Mutating a minibinder against a phasin domain-containing protein

The target was a phasin domain-containing protein from a Planctomycetaceae bacterium.

Its sequence, possibly just one domain of the protein, was: MAAGDEDKIDIDRTPLFALVREITATHLFVWTLLPSGGLQSTKIPLGSVGQKVSDAARIMDRNLDQAVVMLNAASVAFDTAVQRWEGQARQSEETLKRSAKPGKLGQIVAKHNQVRPRLAPVKSVFRRAVSTLQNAQIEMRRRDAVVPDRPNDEP

The starting minibinder was: SEDKEELERLLEEFAEAIANGDESAKEVLQRIRDFIHERGYDEELFEILYERFKEILYKYPDKFYLLQ

Predicted complex (target, then binder):
């Protein structure tokens, strides 16, 4: 009986490529708008998130289960980075409300409000990429269940 | 609107550097950053910038290495 190598799952990489592009474009935008240090908020550290996505993509042909774990970990790292930045951004706004002229407050709020809505599309693309790999896991498990000696499992 | 024209020029220069695999892409990106910092309150420029970055990286997905 032959192994199942000729039945390999062809995994659609389009969502992973889209995710890397979205992370990179958002990183460039944040880097361009938000200087580090001073009274403005810190950068969102998207570089490490992007590396985790790249790592998952590198191993997915060899170990799909681990790639899914790594991609989910990258998604959590993204959420953590955004949450940390949002807290820092709010703290900066509060500090300026107490001490800065209304013009400076308005300028930093405007920059923050340009960044905030552009973070949600990254999460949407993450969900699509995770779903794609998880569907590939399901398909791989279905093909592995070709052997007829598994009669006891019910839904 | 002269600011819009200048930003579009810089973004086109960036897009050409990326398309050609030219390592000058980072230098052009720095010039775009400097330009935006001088004019950081213009929401129309921010929208142009964001959409254009997405278009360029979508069109040239194999050129990401030029940015790091």
């Amino acid at each position: 009986m032959a192994a199942g190598d000729e039945d390999k799952i062809d995994i659609d990489r389009t969502p992973l490529f889209a995710l890397v592009r979205e992370i990179t474009a958002t990183h460039l935008f944040v880097w361009t708008l938000l200087p580090s240090g001073g009274l403005q908020s810190t950068k969102i550290p998207l570089g490490s998130v992007g590396q985790k996505v790249s790592d998952a993509a590198r191993i997915m042909d060899r170990n799909l289960d681990q790639a899914v774990v790594m991609l989910n970990a990258a998604s959590v790292a993204f959420d953590t980075a955004v949450q940390r930045w949002e807290g820092q951004a709010r703290q900066s706004e509060e500090t300026l409300k107490r001490s800065a002229k209304p013009g400076k407050l308005g300028q930093i709020v405007a920059k923050h409000n340009q960044v905030r809505p552009r973070l949600a599309p990254v999460k949407s693309v993450f969900r699509r990429a995770v779903s794609t790999l998880q569907n590939a896991q399901i398909e791989m498990r279905r093909r592995d269940a070709v052997v007829p000696d598994r009669p006891n499992d019910e839904p | 609107s002269e600011d819009k024209e200048e930003l579009e020029r810089l973004l086109e220069e960036f897009a050409e550097a990326i398309a050609n695999g030219d390592e000058s892409a980072k230098e052009v990106l720095q010039r775009i950053r400097d330009f935006i910092h001088e004019r950081g309150y213009d929401e129309e420029l921010f929208e142009i910038l964001y959409e254009r970055f997405k278009e360029i990286l979508y069109k040239y997905p194999d050129k990401f290495y030029l940015l790091q």

All structures here were computed, and the effects on binding were predicted from those modelled interfaces rather than measured.

Round one made the mutations I32M+I36L in the binder's second helix, and they were predicted to be harmful. Originally I36 rested against target T32, while I32 only grazed it. The variant could not be placed reliably on the target, so there were no new contacts to inspect. Both replacements were still hydrophobic, which suggests that side-chain shape mattered. The starting design remained the current lead.

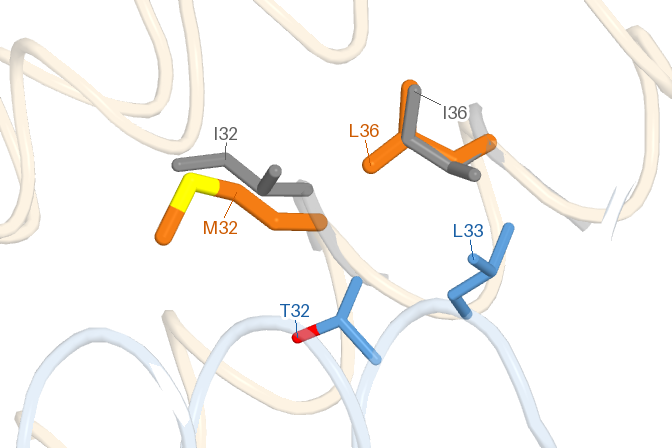
Binder mutations I32M+I36L are shown near target T32 and L33, with old side chains in gray, new ones in orange and target residues in blue. Dashes in these pictures mark polar contacts in a single prediction; only those that persist from model to model count as bonds in the text.

Round two tried H37Q+K63Q, a pair expected to enhance affinity greatly. In the second helix, H37 had hydrogen-bonded to the backbone of target T32 and leaned on target P35. Q37 instead bonded to the target backbone along T32, L33 and L34, where a helix gives way to a loop. A flexible amide suits such a spot, since helix ends leave backbone groups exposed. Binder position 63 had no lasting contact before or after, so Q37 was the likelier contributor, though it was not tested alone. Both mutations were carried forward.

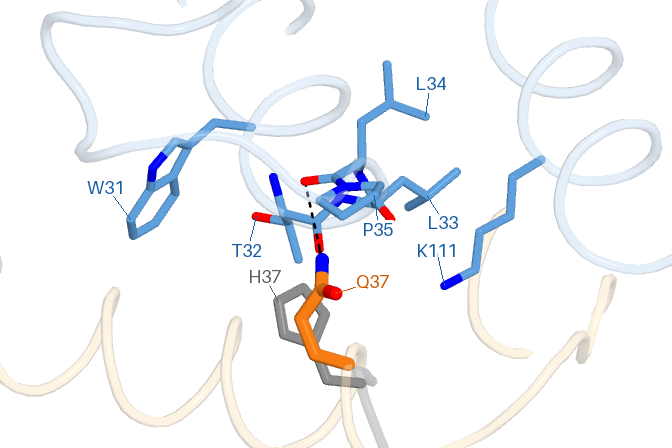
Binder H37Q is shown with target W31, T32, L33, L34, P35 and K111.

In round three, R33K+L57F was predicted to be very harmful and was dropped. In the second helix, K33 preserved the arginine's hydrogen bonds to the backbone of target W31 and L34, still lay against target W31 and T32, and bonded to target S36. In the third helix, position 57 shifted from target T24 and A25 to T24 and L28. Binder L29 and L67 picked up target L39, while binder Q37 lost its bond to target L34. These modest rearrangements did not readily explain so large a penalty.

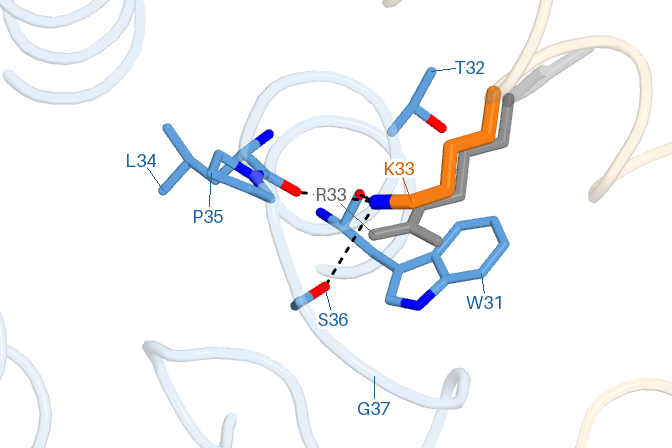
Binder R33K appears beside target W31, T32 and the stretch from L34 to G37.

Round four put Y50N+F53Y into the third helix and was expected to reduce affinity sharply. In the current lead, Y50 hydrogen-bonded to target E22 and lay against target F29 and R118, while F53 covered target A25, L28 and F29. No trustworthy complex emerged for the variant, and it was set aside. Asparagine was probably too small to replace the ring at position 50, although the two effects could not be separated.

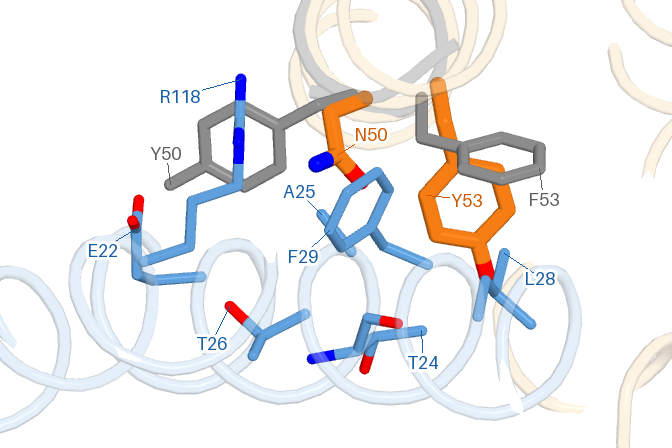
Binder Y50N+F53Y is overlaid on the earlier design's pose, near target E22, A25, L28, F29 and R118.

Next came F53L+L67R, which was predicted to be strongly harmful. Binder F53 and, from the fourth helix, L67 had both touched target L28. The variant's position was uncertain, but shrinking one side chain and putting a charge on the other plausibly weakened the hydrophobic cover over that leucine. The current lead stood.

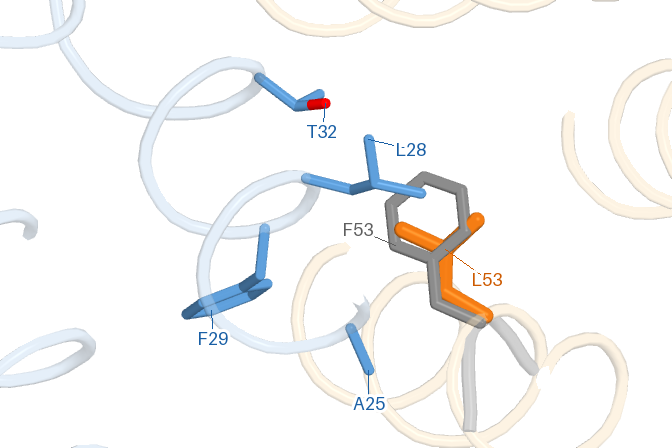
Binder F53L is superimposed on the earlier design's pose, with target A25, L28, F29 and T32.

For Y41L+K54I, in round six, the expectation was a large reduction in affinity. Y41, in a binder loop, had sat against target A110 and Q114 and hydrogen-bonded to the latter. K54, in the third helix, had formed a salt bridge with target E22. Neither aliphatic replacement could supply those polar interactions, which may be why the variant found no convincing fit. It was not kept.

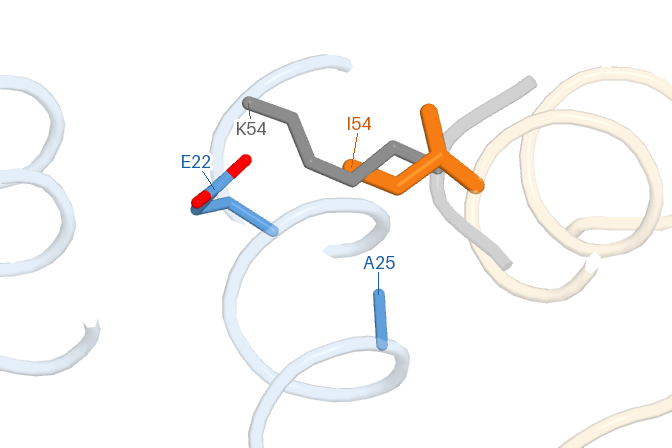
Binder K54I is drawn with target E22 and A25.

Round seven combined R33A+I36M, and the prediction was that this would be very harmful. Alanine removed both the polar tip with which R33 bonded to the target backbone and the long stem that could lie along target W31 and T32. Methionine replaced a branched residue nestled against target T32 and L33. Without a dependable model of the complex, either could have been responsible, and both were discarded.

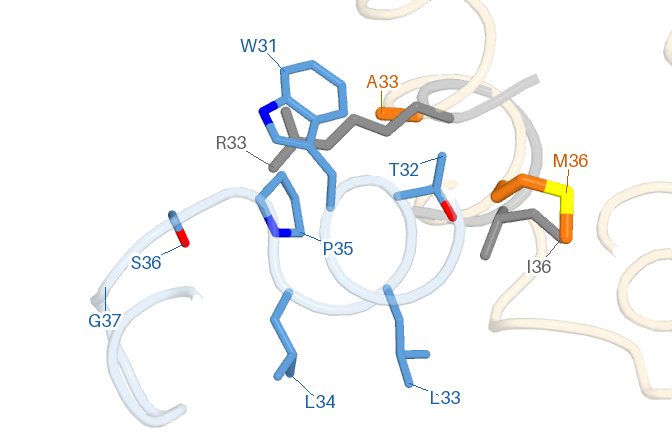
Binder R33A+I36M is shown along target residues W31 through G37.

The eighth round, R33K+F46I, was expected to reduce affinity substantially. F46, in the third helix, had spanned target F29 and L33 on one helix and target K111 and Q114 on another. The variant had no clear binding position and was dropped. It shared R33K with round three, raising the suspicion that lysine was a poor substitute for arginine's broad, flat hydrogen-bonding group.

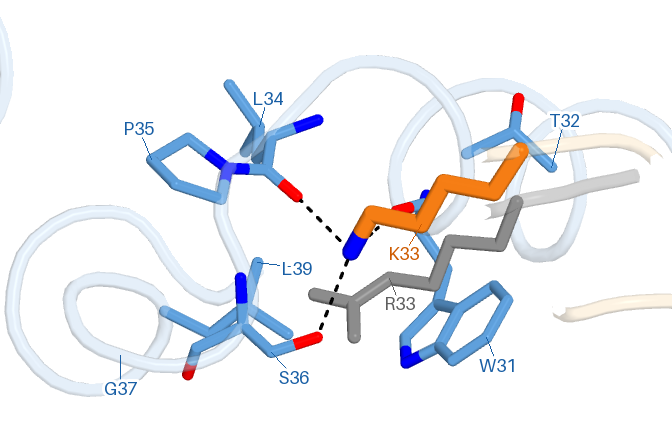
Binder R33K is pictured with target W31, T32, L34, S36 and L39 among its neighbours.

Round nine introduced Y41N+F53S, predicted to be severely harmful. Two aromatic binder residues became small and polar, one formerly against target A110 and Q114, the other over target A25, L28 and F29. No new contacts could be assigned with confidence, but the loss of so much packing surface was a likely cause. The current lead was unchanged.

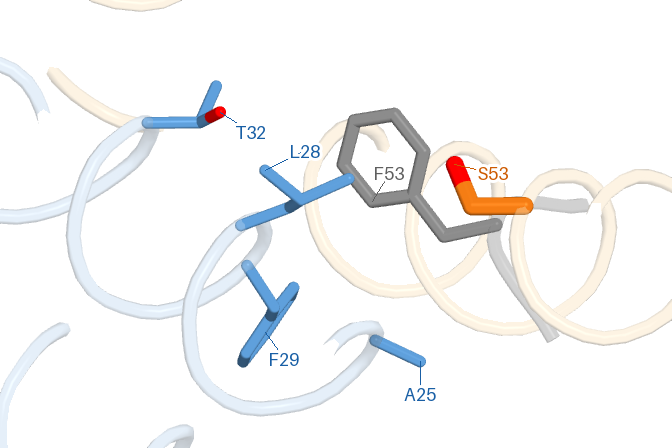
Binder F53S is laid over the earlier design's pose, beside target A25, L28, F29 and T32.

With L29W+K54E in round ten, affinity was expected to be greatly reduced. L29, in the second helix, had touched target W31, and tryptophan may have been too bulky there. K54E reversed the charge of the binder residue paired with target E22. Both explanations remained inferences, because the variant did not settle into a credible complex. Neither mutation was retained.

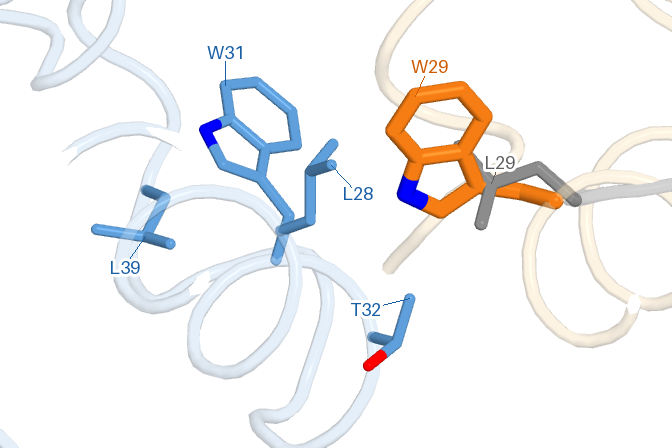
Binder L29W is shown with target L28, W31, T32 and L39.

Round eleven tested Q37E+K54E, which was predicted to be highly harmful. Binder E54 still touched target A25, but its negative charge now sat close to target E22, where the salt bridge had been. Binder E37 held none of the glutamine's backbone bonds, probably because a carboxylate cannot donate hydrogen bonds to carbonyl oxygens as an amide can. Each change thus offered a plausible penalty, and the current lead kept Q37 and K54.

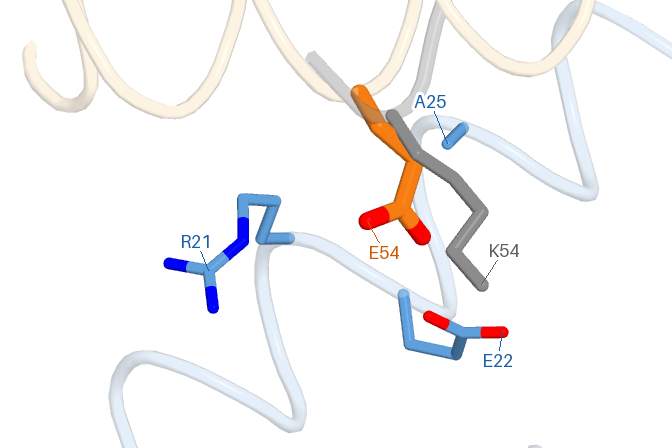
Binder K54E appears with target R21, E22 and A25.

In round twelve, R33L+F46L was expected to reduce affinity by a wide margin. Leucine could not reproduce the bonds from binder R33 to the backbone of target W31 and L34, and it offered less surface than binder F46 toward target F29 and L33. The modelled arrangement was too uncertain to say which mattered more, and the pair was left behind.

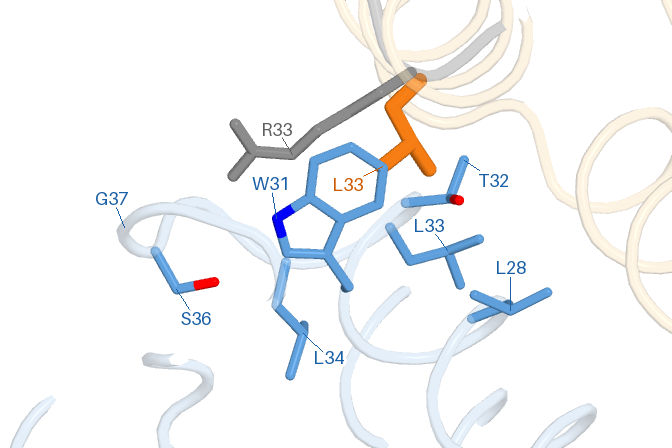
Binder R33L is overlaid on the earlier design's pose, near target L28, W31, T32, L34 and S36.

Round thirteen brought R33M+Y41R, predicted to be very harmful. Methionine kept a long stem at binder position 33 but lacked the hydrogen-bond donors, while arginine replaced the ring that had rested on target A110 and Q114. The variant gave no reliable complex and was rejected. Every replacement of R33 had now fared badly, though always alongside another mutation.

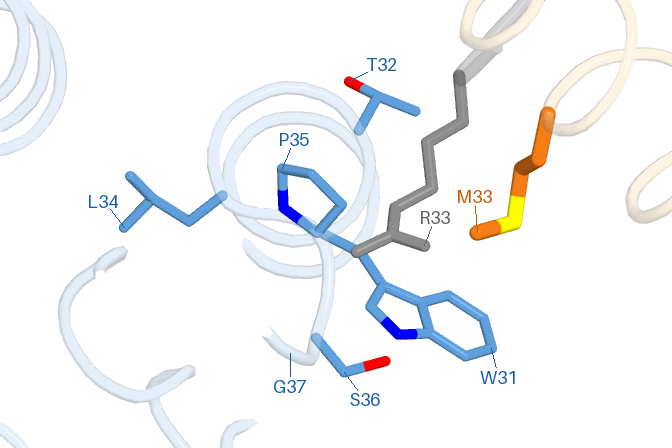
Binder R33M is drawn beside target W31, T32 and residues L34 through G37.

Round fourteen made F53Y+F64I, which was expected to enhance affinity. Binder Y53 kept the ring's contacts with target A25, L28 and F29 and added a hydrogen bond to target T32. In the fourth helix, position 64 moved from target V20 to T24. Meanwhile binder Q37 lost its bond to target L34, and binder Y41 its packing against target Q114. The new hydroxyl may have helped outweigh those losses, but so may I64. This became the current lead, and it pointed to Y50N as the likelier problem in round four.

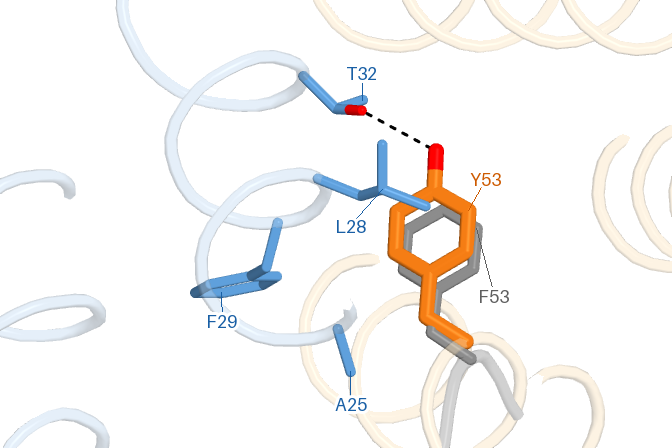
Binder F53Y is shown among target A25, L28, F29 and T32.

The fifteenth round, E47K+Y53L, was predicted to be harmful. E47, in the third helix, had made a salt bridge with target R118, whereas the like-charged lysine scarcely reached it. Binder L53 still met target L28 and F29 but gave up target A25 and the bond to target T32. Binder Q37 regained its bond to target L34, apparently too little compensation, and the current lead stayed.

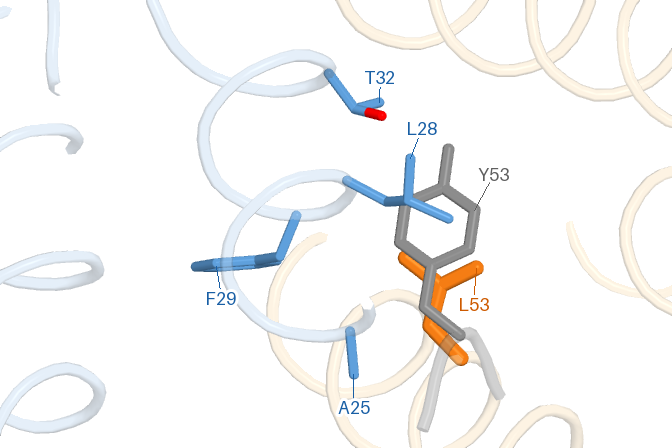
Binder Y53L is pictured with target A25, L28, F29 and T32.

Round sixteen paired F46I+Y58Q in the third helix, and this was predicted to be helpful. I46 held on to target F29, L33 and Q114 while losing K111, and Q58 lay against target R21 as the tyrosine had. Elsewhere, binder Q37 recovered its bond to target L34, binder Y41 and I64 gained packing against target Q114 and V20 respectively, and binder Y53 left target A25. The smaller side chains perhaps let the interface settle differently. Both entered the current lead, which suggested that F46I had not been the main trouble in round eight, although the surrounding sequence differed.

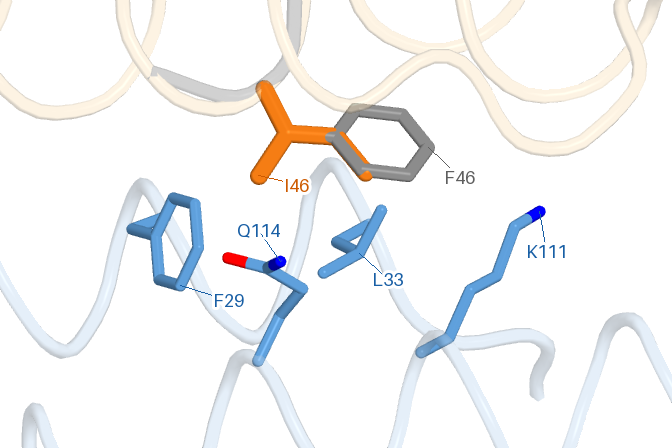
Binder F46I appears with target F29, L33, K111 and Q114.

For round seventeen, L49Q+Y53Q was expected to reduce affinity steeply. In the third helix, Q49 traded the leucine's packing against target F29 and T32 for a hydrogen bond to T32, and Q53 retained only target L28. Binder R33 lost its bonds to target L34 and S36, and binder Q37 its bond to target T32. Some packing appeared elsewhere, but probably could not make up for those bonds and the reduced cover over target F29. The variant was dropped.

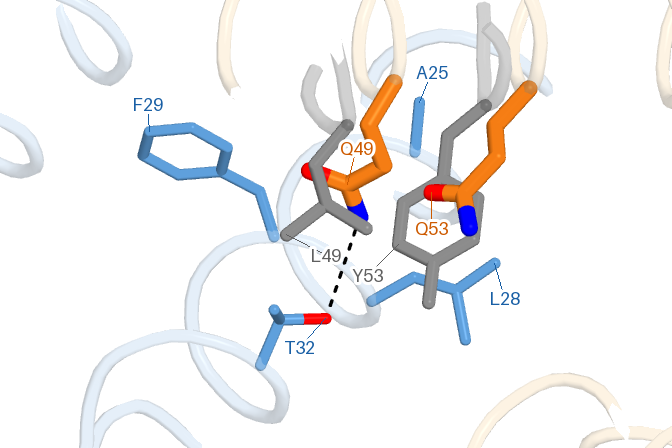
Binder L49Q+Y53Q is shown near target A25, L28, F29 and T32.

Round eighteen tried Q30M+Y53W, predicted to be strongly harmful. Q30, in the second helix, had leaned on target W31. Tryptophan at binder position 53 lacked the hydroxyl for target T32 and may have been too large for the space beside target L28 and F29. With no secure placement of the variant, this remained a guess, and the current lead held.

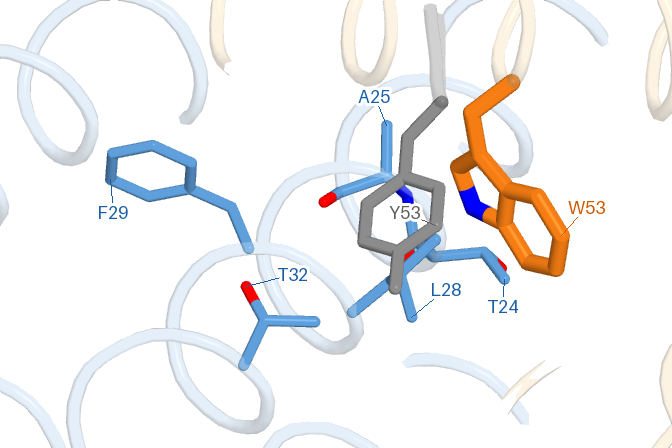
Binder Y53W is drawn with target T24, A25, L28, F29 and T32.

In round nineteen, Q37S+I64K was expected to reduce affinity greatly. Serine was probably too short to reach the target backbone from T32 to L34. Lysine brought a positive charge to where binder I64 had rested against target V20, T24 and the similarly charged R21. The variant's contacts could not be determined, and it was not adopted.

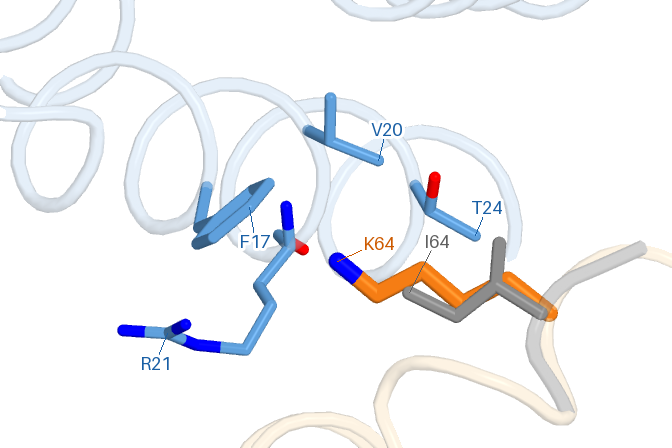
Binder I64K is superimposed on the earlier design's pose, with target F17, V20, R21 and T24.

The best design overall came from round sixteen and carried H37Q+F46I+F53Y+Y58Q+K63Q+F64I. Its interface was modelled with confidence, and its predicted binding was far better than that of the starting design.

Its sequence was: SEDKEELERLLEEFAEAIANGDESAKEVLQRIRDFIQERGYDEELIEILYERYKEILQKYPDQIYLLQ

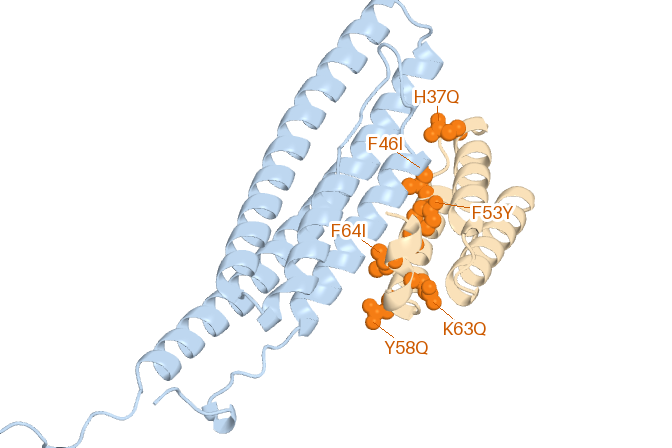
The whole final complex is shown with the target in pale blue, the binder in pale orange and side chains that differ from the start as orange spheres.

So what did this target want from a binder? Since mutations always came in pairs, the preferences at single positions were inferred. The predictions favored a hydrophobic centre, with binder L29, I36, I46, L49, Y50, Y53 and L57 covering the target helix from T24 to L33. Position 53 did best with a single aromatic ring, with tyrosine also bonding to target T32. Isoleucine sufficed at binder positions 46 and 64, as did glutamine at 58.

Around that centre, the predictions favored long hydrogen-bond donors, binder R33 and Q37, at the exposed backbone where the target helix ended. They also favored binder Y41 against target Q114, and complementary charges, with binder E47 facing target R118 and binder K54 facing target E22. The changes to avoid were reversing those charges, replacing R33, shortening Q37 or making it acidic, putting smaller polar residues at binder positions 49, 50 or 53, and introducing tryptophan or positive charge where the binder's hydrophobic side chains met the target.